# Editing a minibinder against a Devosia TfoX domain protein

The target was a TfoX N-terminal domain-containing protein from unclassified Devosia.

Target sequence: MTSMIEGTDRLRDILGDDPNIAEKKMFGGVAFMLNGNMLCGYTNKGKLMVRVGKELEAEARKLPGAQDMDFTGKKMGGMLFVDEAALEDDAALNQWIALATKFVGALPPK

Starting binder: SVEKEKKILREKFKEIRKMVKENNYDAAEAVMEMAMLAGEIGLEKIKSKKIKKLFKKLADEIIKELQ

Co-folded model of the target and the binder:
Amino acid sequence: MTSMIEGTDRLRDILGDDPNIAEKKMFGGVAFMLNGNMLCGYTNKGKLMVRVGKELEAEARKLPGAQDMDFTGKKMGGMLFVDEAALEDDAALNQWIALATKFVGALPPK
Amino acid sequence: SVEKEKKILREKFKEIRKMVKENNYDAAEAVMEMAMLAGEIGLEKIKSKKIKKLFKKLADEIIKELQ
Repeated sequence: MTSMIEGTDRLRDILGDDPNIAEKKMFGGVAFMLNGNMLCGYTNKGKLMVRVGKELEAEARKLPGAQDMDFTGKKMGGMLFVDEAALEDDAALNQWIALATKFVGALPPK
Repeated sequence: SVEKEKKILREKFKEIRKMVKENNYDAAEAVMEMAMLAGEIGLEKIKSKKIKKLFKKLADEIIKELQ
């Protein structure tokens, strides 16, 4: 099981040299921001959360590990959990992050 | 106790709601924070239906506020 610290460090390795990426401290951990827009982050239970947007959600759901966010009783459009078992391969993590970056990178900077 | 856990949960959601109200969190950031909270408390494995129901209610209230 990937800890939040280990997951956050993996994301830093992927994203860390991009001057448009910033970390935002939250009560529960660290979110990665692209041009001021939320991109992704790890939860305490080792799940990755990614923002792929409504436009890319159908494509993203074809990837192994896509999970709904059901803690509100409704699906959150354009936001997905990714199961830890699907992320053991760095290529799989990079694929999820590439989709999120494609959507979030097209948003107006904040 | 369940009532003590409810109080703690309401306090955590109050903090998140404050960030939203002050325009420090947009919708995606609020969802990320609530997802982090769900992970912190182990929501999927909590046996108390009352705590799960409260969590979903409070989360939905924040989502409706952001719509």

Every structure and binding outcome here was predicted by computation, and none was measured.

## Helix 2 and its neighbors

The first variant was E33D/I63N. In binder helix 2, Glu33 had rested against target Met26 and Phe27 and hydrogen-bonded to the backbone of Phe27 and Gly28, while Ile63 in helix 3 had grazed target Thr72. The pair scored far below the parent sequence, meaning the best design so far, and was dropped. The binder shifted, with Asp33 keeping only the Phe27 bond and Asn63 reaching target Lys75, Met76 and Gly77. Either edit could have caused the move.

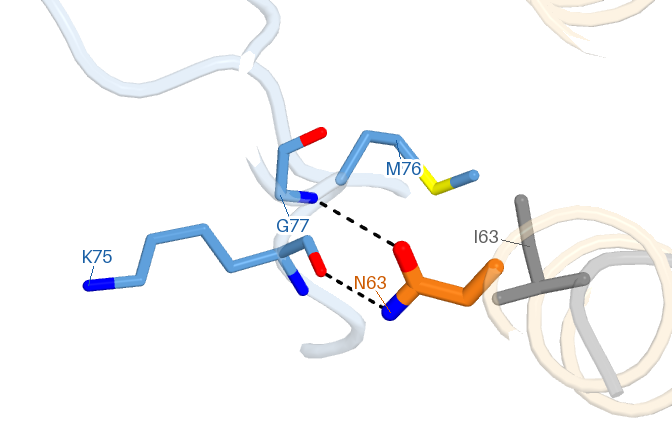
I63N near target Lys75, Met76 and Gly77, with the old binder laid onto the new pose, the old side chain gray, the new one orange and target residues blue. Throughout, dashed lines are the polar contacts of just the one model drawn; the discussion ignores those that don't recur across predictions.

A28L/E33K changed Glu33 again, along with binder Ala28, which had touched target Met38 and Arg51. It underperformed badly in silico. Leu28 traded Met38 for target Met79, and Lys33 kept only target Met26. Lost hydrogen bonds or crowding at position 28 may have contributed.

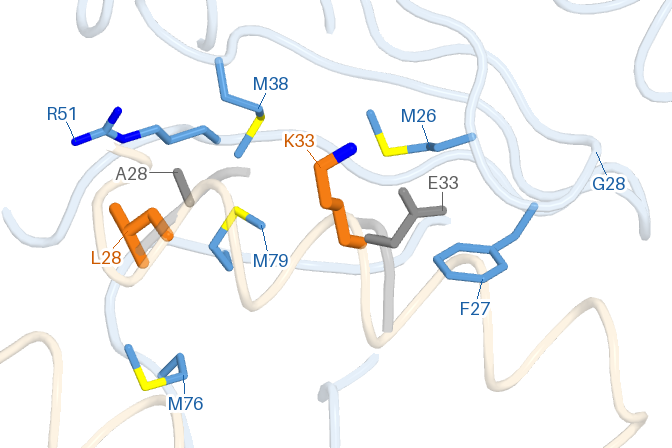
A28L/E33K among target Met26, Phe27, Met38, Arg51 and Met79.

In M19V/M36T, helix 1 lost a methionine that had met target Phe27, and helix 2 lost one that had spanned target Met26 and Gly28 through Val30. The score was essentially unchanged, and the parent sequence stayed. Val19 still reached Phe27, and Thr36 hydrogen-bonded to the Gly28 backbone, perhaps offsetting its shorter reach.

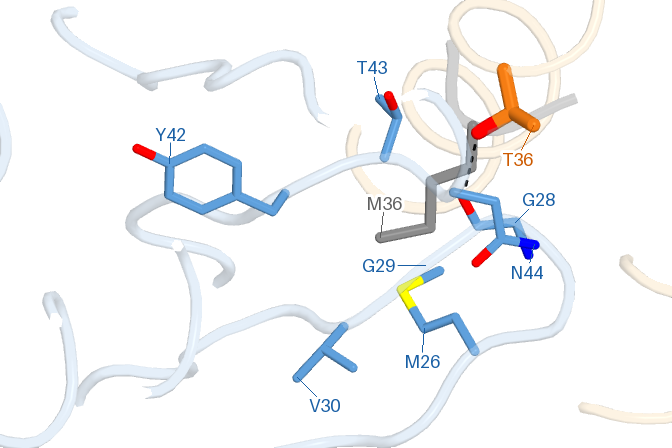
M36T beside target Met26, Gly28, Gly29 and Val30.

A59L enlarged a helix 3 alanine lying against target Thr72. It was predicted to impair binding. Leu59 added target Met76, but binder Glu29 and Val31 lost target Met38 and Met79, respectively, so the bulk may have unsettled helix 2.

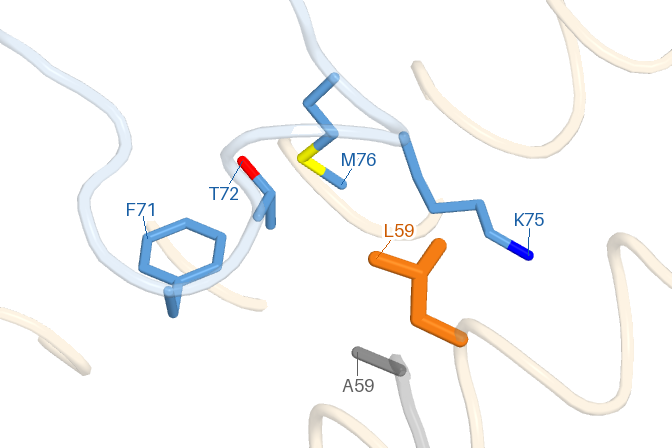
A59L near target Phe71, Thr72, Lys75 and Met76.

G39N added a side chain late in helix 2, where glycine had only brushed target Asn44 and Lys45. This variant outperformed the parent sequence in silico and replaced it. Asn39 hydrogen-bonded to target Thr43 and contacted target Lys47 and Phe81. Its small amide probably suited a partly polar patch that glycine had left unfilled.

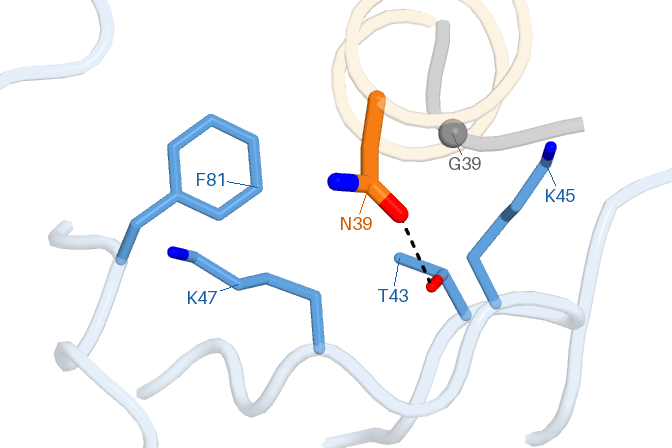
G39N with target Thr43, Lys45, Lys47 and Phe81.

## The binder's loops and the target's Phe27 and Phe71 patches

Y25D/I63L altered binder loop residue Tyr25, which had leaned on target Met26, and Ile63, by now against target Met76. It was inferior by the score. Asp25 formed a salt bridge with target Lys24, while Leu63 merely skimmed target Thr72. The new charge pair apparently did not repay the lost methionine packing.

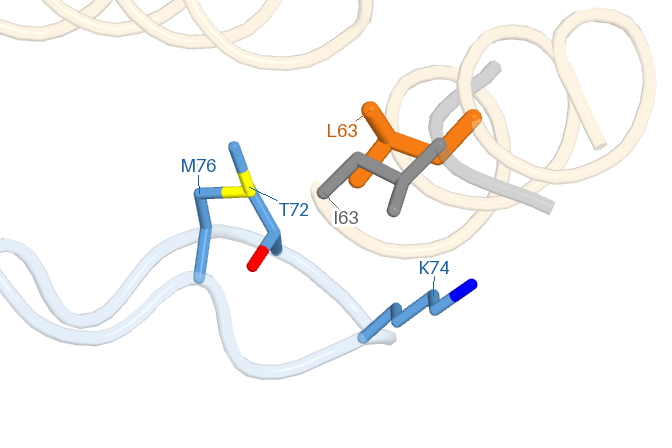
I63L near target Thr72, Lys74 and Met76.

Binder Met36 had stretched from the target's Met26 to Val30 turn across to Thr43 and Met49. Changing it alone, M36F scored below the parent sequence. Phe36 kept most of those partners but lost Val30, suggesting that a rigid ring followed this surface less well than a flexible chain.

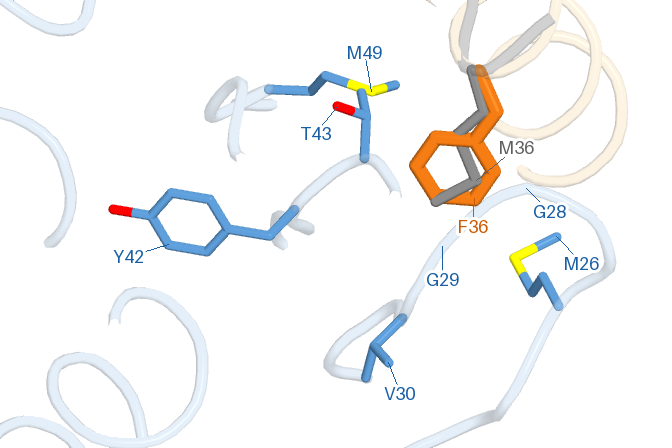
M36F among target Met26, Gly29, Val30, Thr43 and Met49.

L43V shortened a binder loop residue at the fringe of target Phe71, and it was predicted to weaken binding. Val43 had no lasting target contact, and binder Ile63 lost target Met76. The leucine may have helped position the helices, though its own contacts explained little.

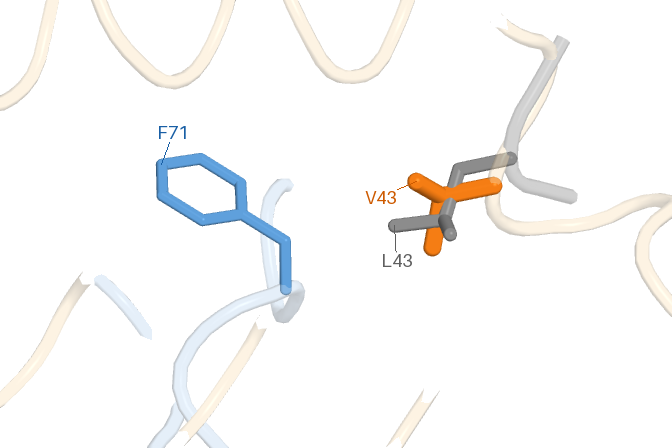
L43V beside target Phe71.

E33Y replaced the glutamate bonded to the backbone of target Phe27 and Gly28. It underperformed in silico. Tyr33 touched only target Met26, so it seemingly gave up both the hydrogen bonds and the Phe27 packing with little in return.

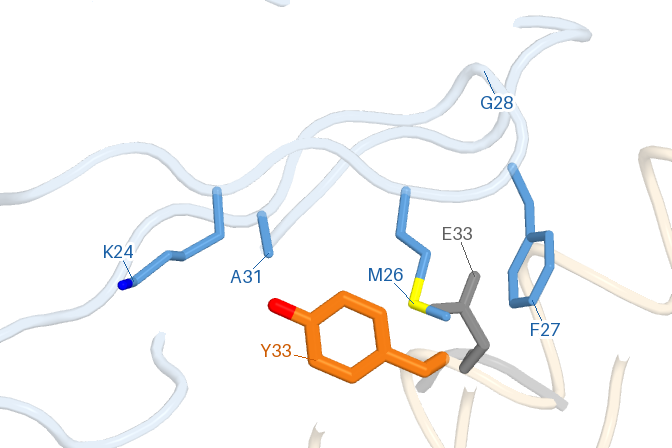
E33Y near target Lys24, Met26, Phe27 and Gly28.

F55H swapped the helix 3 ring lying against target Phe71. The predicted impairment was large. His55 still met Phe71, but binder Glu15 and Glu33 lost their packing against target Phe27. A smaller, more polar ring plausibly weakened the hydrophobic patch or the binder's own core.

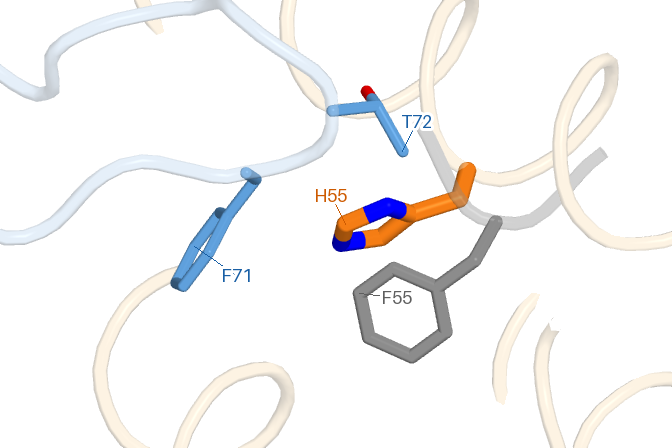
F55H with target Phe71 and Thr72, the old binder laid onto the new pose.

E33Q/A59R involved both patches, since Glu33 had held the target's Phe27 turn and Ala59 now adjoined target Phe71. The variant scored below the parent sequence. Gln33 kept the backbone bond to Phe27 but not to Gly28, and Arg59 still touched Phe71. Bulk at position 59 may have hurt, as with leucine, but the edits were not separated.

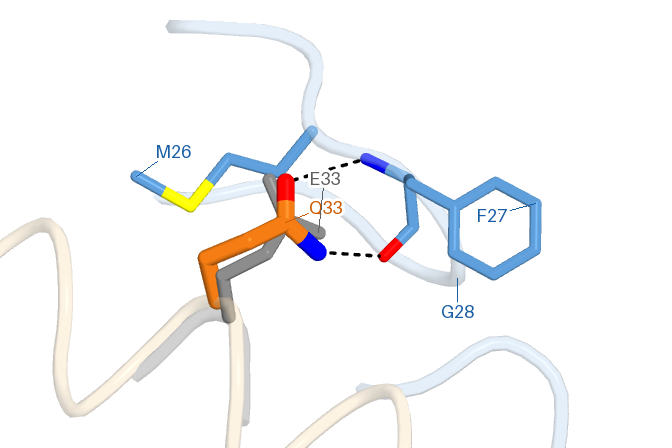
E33Q beside target Met26, Phe27 and Gly28.

## The charged edge and the length of helix 2

D26N/E40Y removed two binder acids: loop residue Asp26, salt-bridged to target Lys110, and helix 2 residue Glu40, glancing off target Lys45. It was far inferior by the score. Asn26 lost the bridge, and Tyr40 made only faint contact with target Asn44 and Lys45. The missing charge at position 26 was a plausible cause, though not isolated.

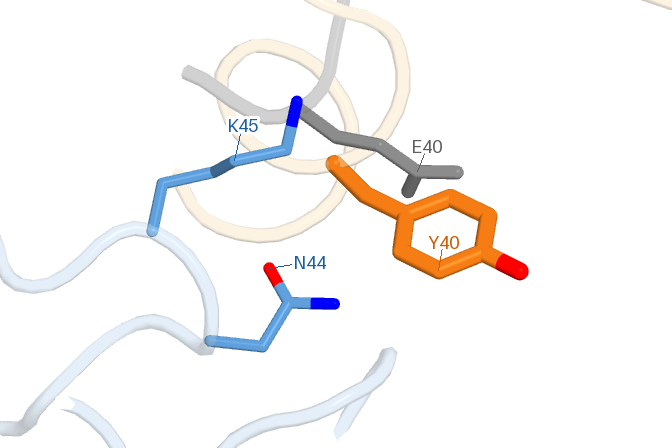
E40Y near target Asn44 and Lys45.

E29F/M36L replaced binder Glu29, which had paired with target Lys24 and touched Met33, and Met36, spread over the target's glycine-rich turn. Binding was predicted to weaken sharply. Phe29 found target Met26, Ala31, Met33 and Met38, while Leu36 lost target Gly28 through Val30. The added hydrophobic contact seemingly could not replace the salt bridge and the fit at the turn.

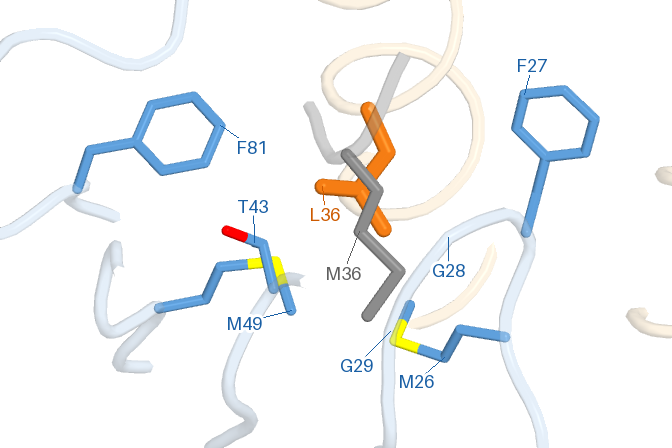
M36L among target Met26, Gly28, Thr43 and Met49.

Next came E15I/A38D, where Glu15 in helix 1 had contacted target Phe27 and Ala38 in helix 2 had contacted target Phe71. This pair underperformed in silico. The binder moved, Ile15 had no stable partner, and Asp38 sat against Phe71, probably a poor setting for a carboxylate.

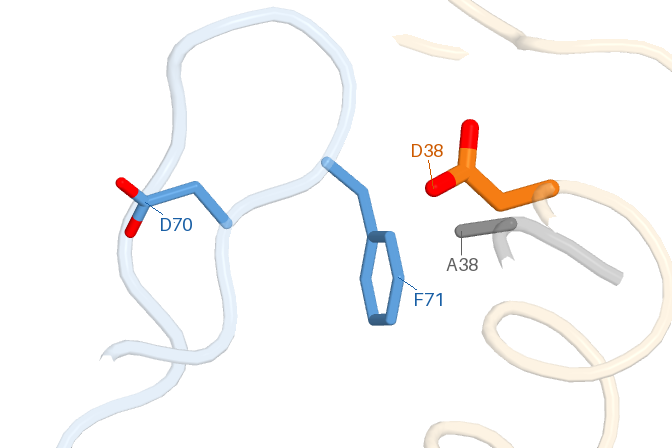
A38D beside target Asp70 and Phe71.

D26P changed only the loop aspartate paired with target Lys110. It scored far below the parent sequence. Pro26 hardly reached the lysine, and the penalty could reflect the lost charge, proline's restriction of the backbone, or both.

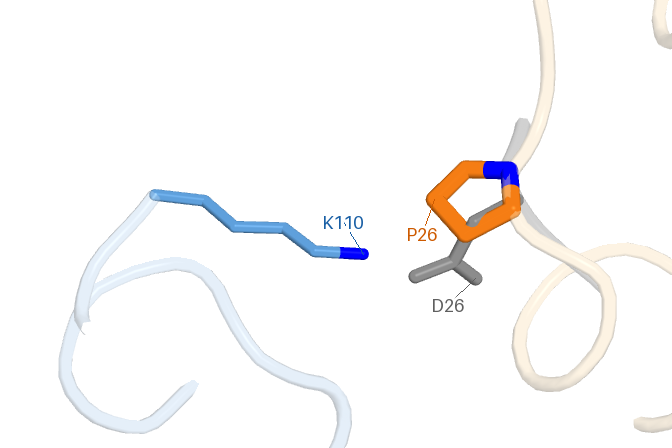
D26P with target Lys110.

V31F/E33L edited helix 2 at Val31, which had touched target Met76 and Met79, and at Glu33 on the target's Phe27 turn. It was predicted to improve binding and became the parent sequence. Phe31 kept both methionines and added target Met69, Phe71 and Lys75, while Leu33 lay against target Met26 and Phe27 without the hydrogen bonds. Binder Asp26 now paired with target Arg51 instead of Lys110. Better hydrophobic filling was the likely reason, though neither edit could be credited alone.

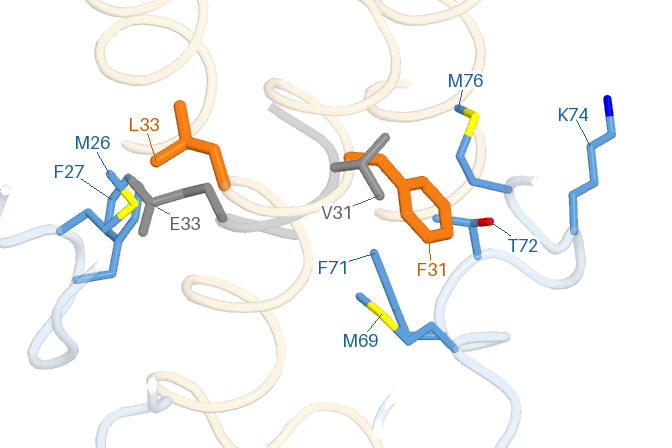
V31F/E33L among target Met26, Phe27, Met69, Phe71 and Met76.

## The rim of the interface

E15M/N24F changed binder Glu15, against target Phe27, and loop residue Asn24, whose backbone had bonded to target Lys110. It scored about level with the parent sequence and was not kept. Met15 only grazed Phe27, and Phe24 retained the bond, presumably because it required no particular side chain.

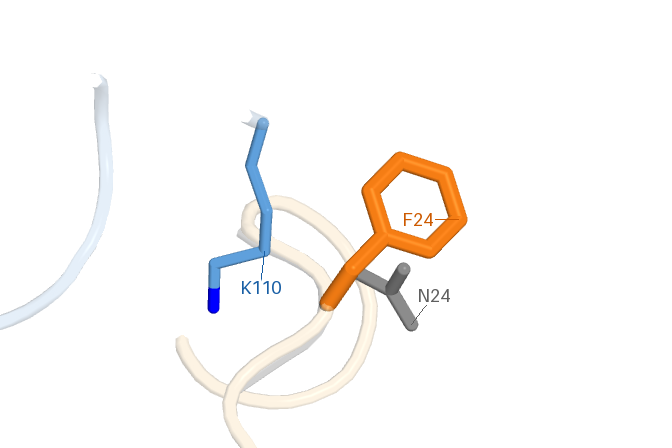
N24F beside target Lys110.

In A38Y/E40A, the original helix 2 residues had touched target Phe71 and Phe27, respectively. Predicted binding hardly changed, and the parent sequence stayed. Both contacts survived, and the Ala40 backbone bonded to target Asn44, suggesting some tolerance for size at these positions.

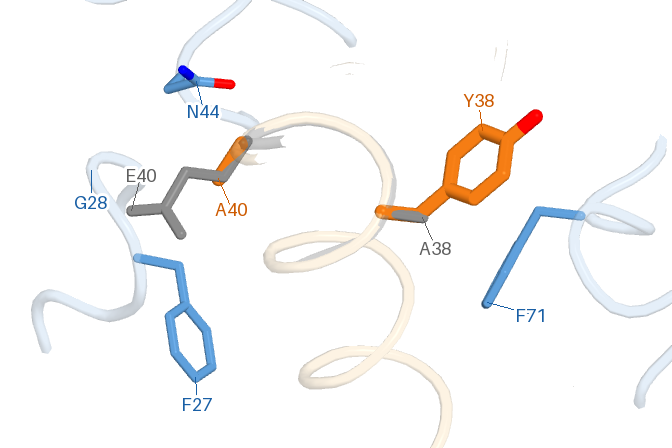
A38Y/E40A near target Phe27, Gly28, Asn44 and Phe71.

## The whole interface

The best design combined V31F/E33L/G39N and was superior to the starting binder by the score.

Final binder: SVEKEKKILREKFKEIRKMVKENNYDAAEAFMLMAMLANEIGLEKIKSKKIKKLFKKLADEIIKELQ

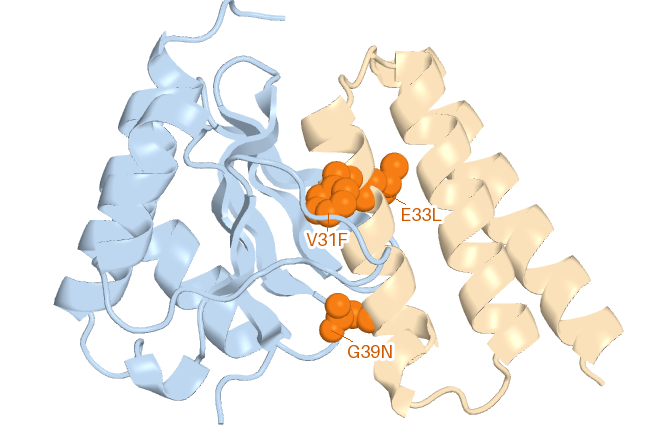
The final complex, with the target pale blue, the binder pale orange and the V31F/E33L/G39N side chains as orange spheres.

The predictions favored a largely hydrophobic face on binder helix 2. Aromatic Phe31 in the target's Met69, Phe71, Met76 and Met79 patch worked together with aliphatic Leu33 against target Met26 and Phe27. Binder Met32, never edited, sat between them, and flexible Met36 followed the target's glycine-rich turn, although threonine was tolerated there in a paired edit. Around that face, the favored binder residues were a hydrogen-bonding asparagine at 39, a phenylalanine at 55 against target Phe71, and acids at 26 and 29 near target Arg51 and Lys110.

Single edits argued against proline at binder position 26, tyrosine at 33, phenylalanine at 36, valine at 43, histidine at 55 and leucine at 59. The cases against an acid at 38 and a ring at 29 were less certain, because each came with a second edit.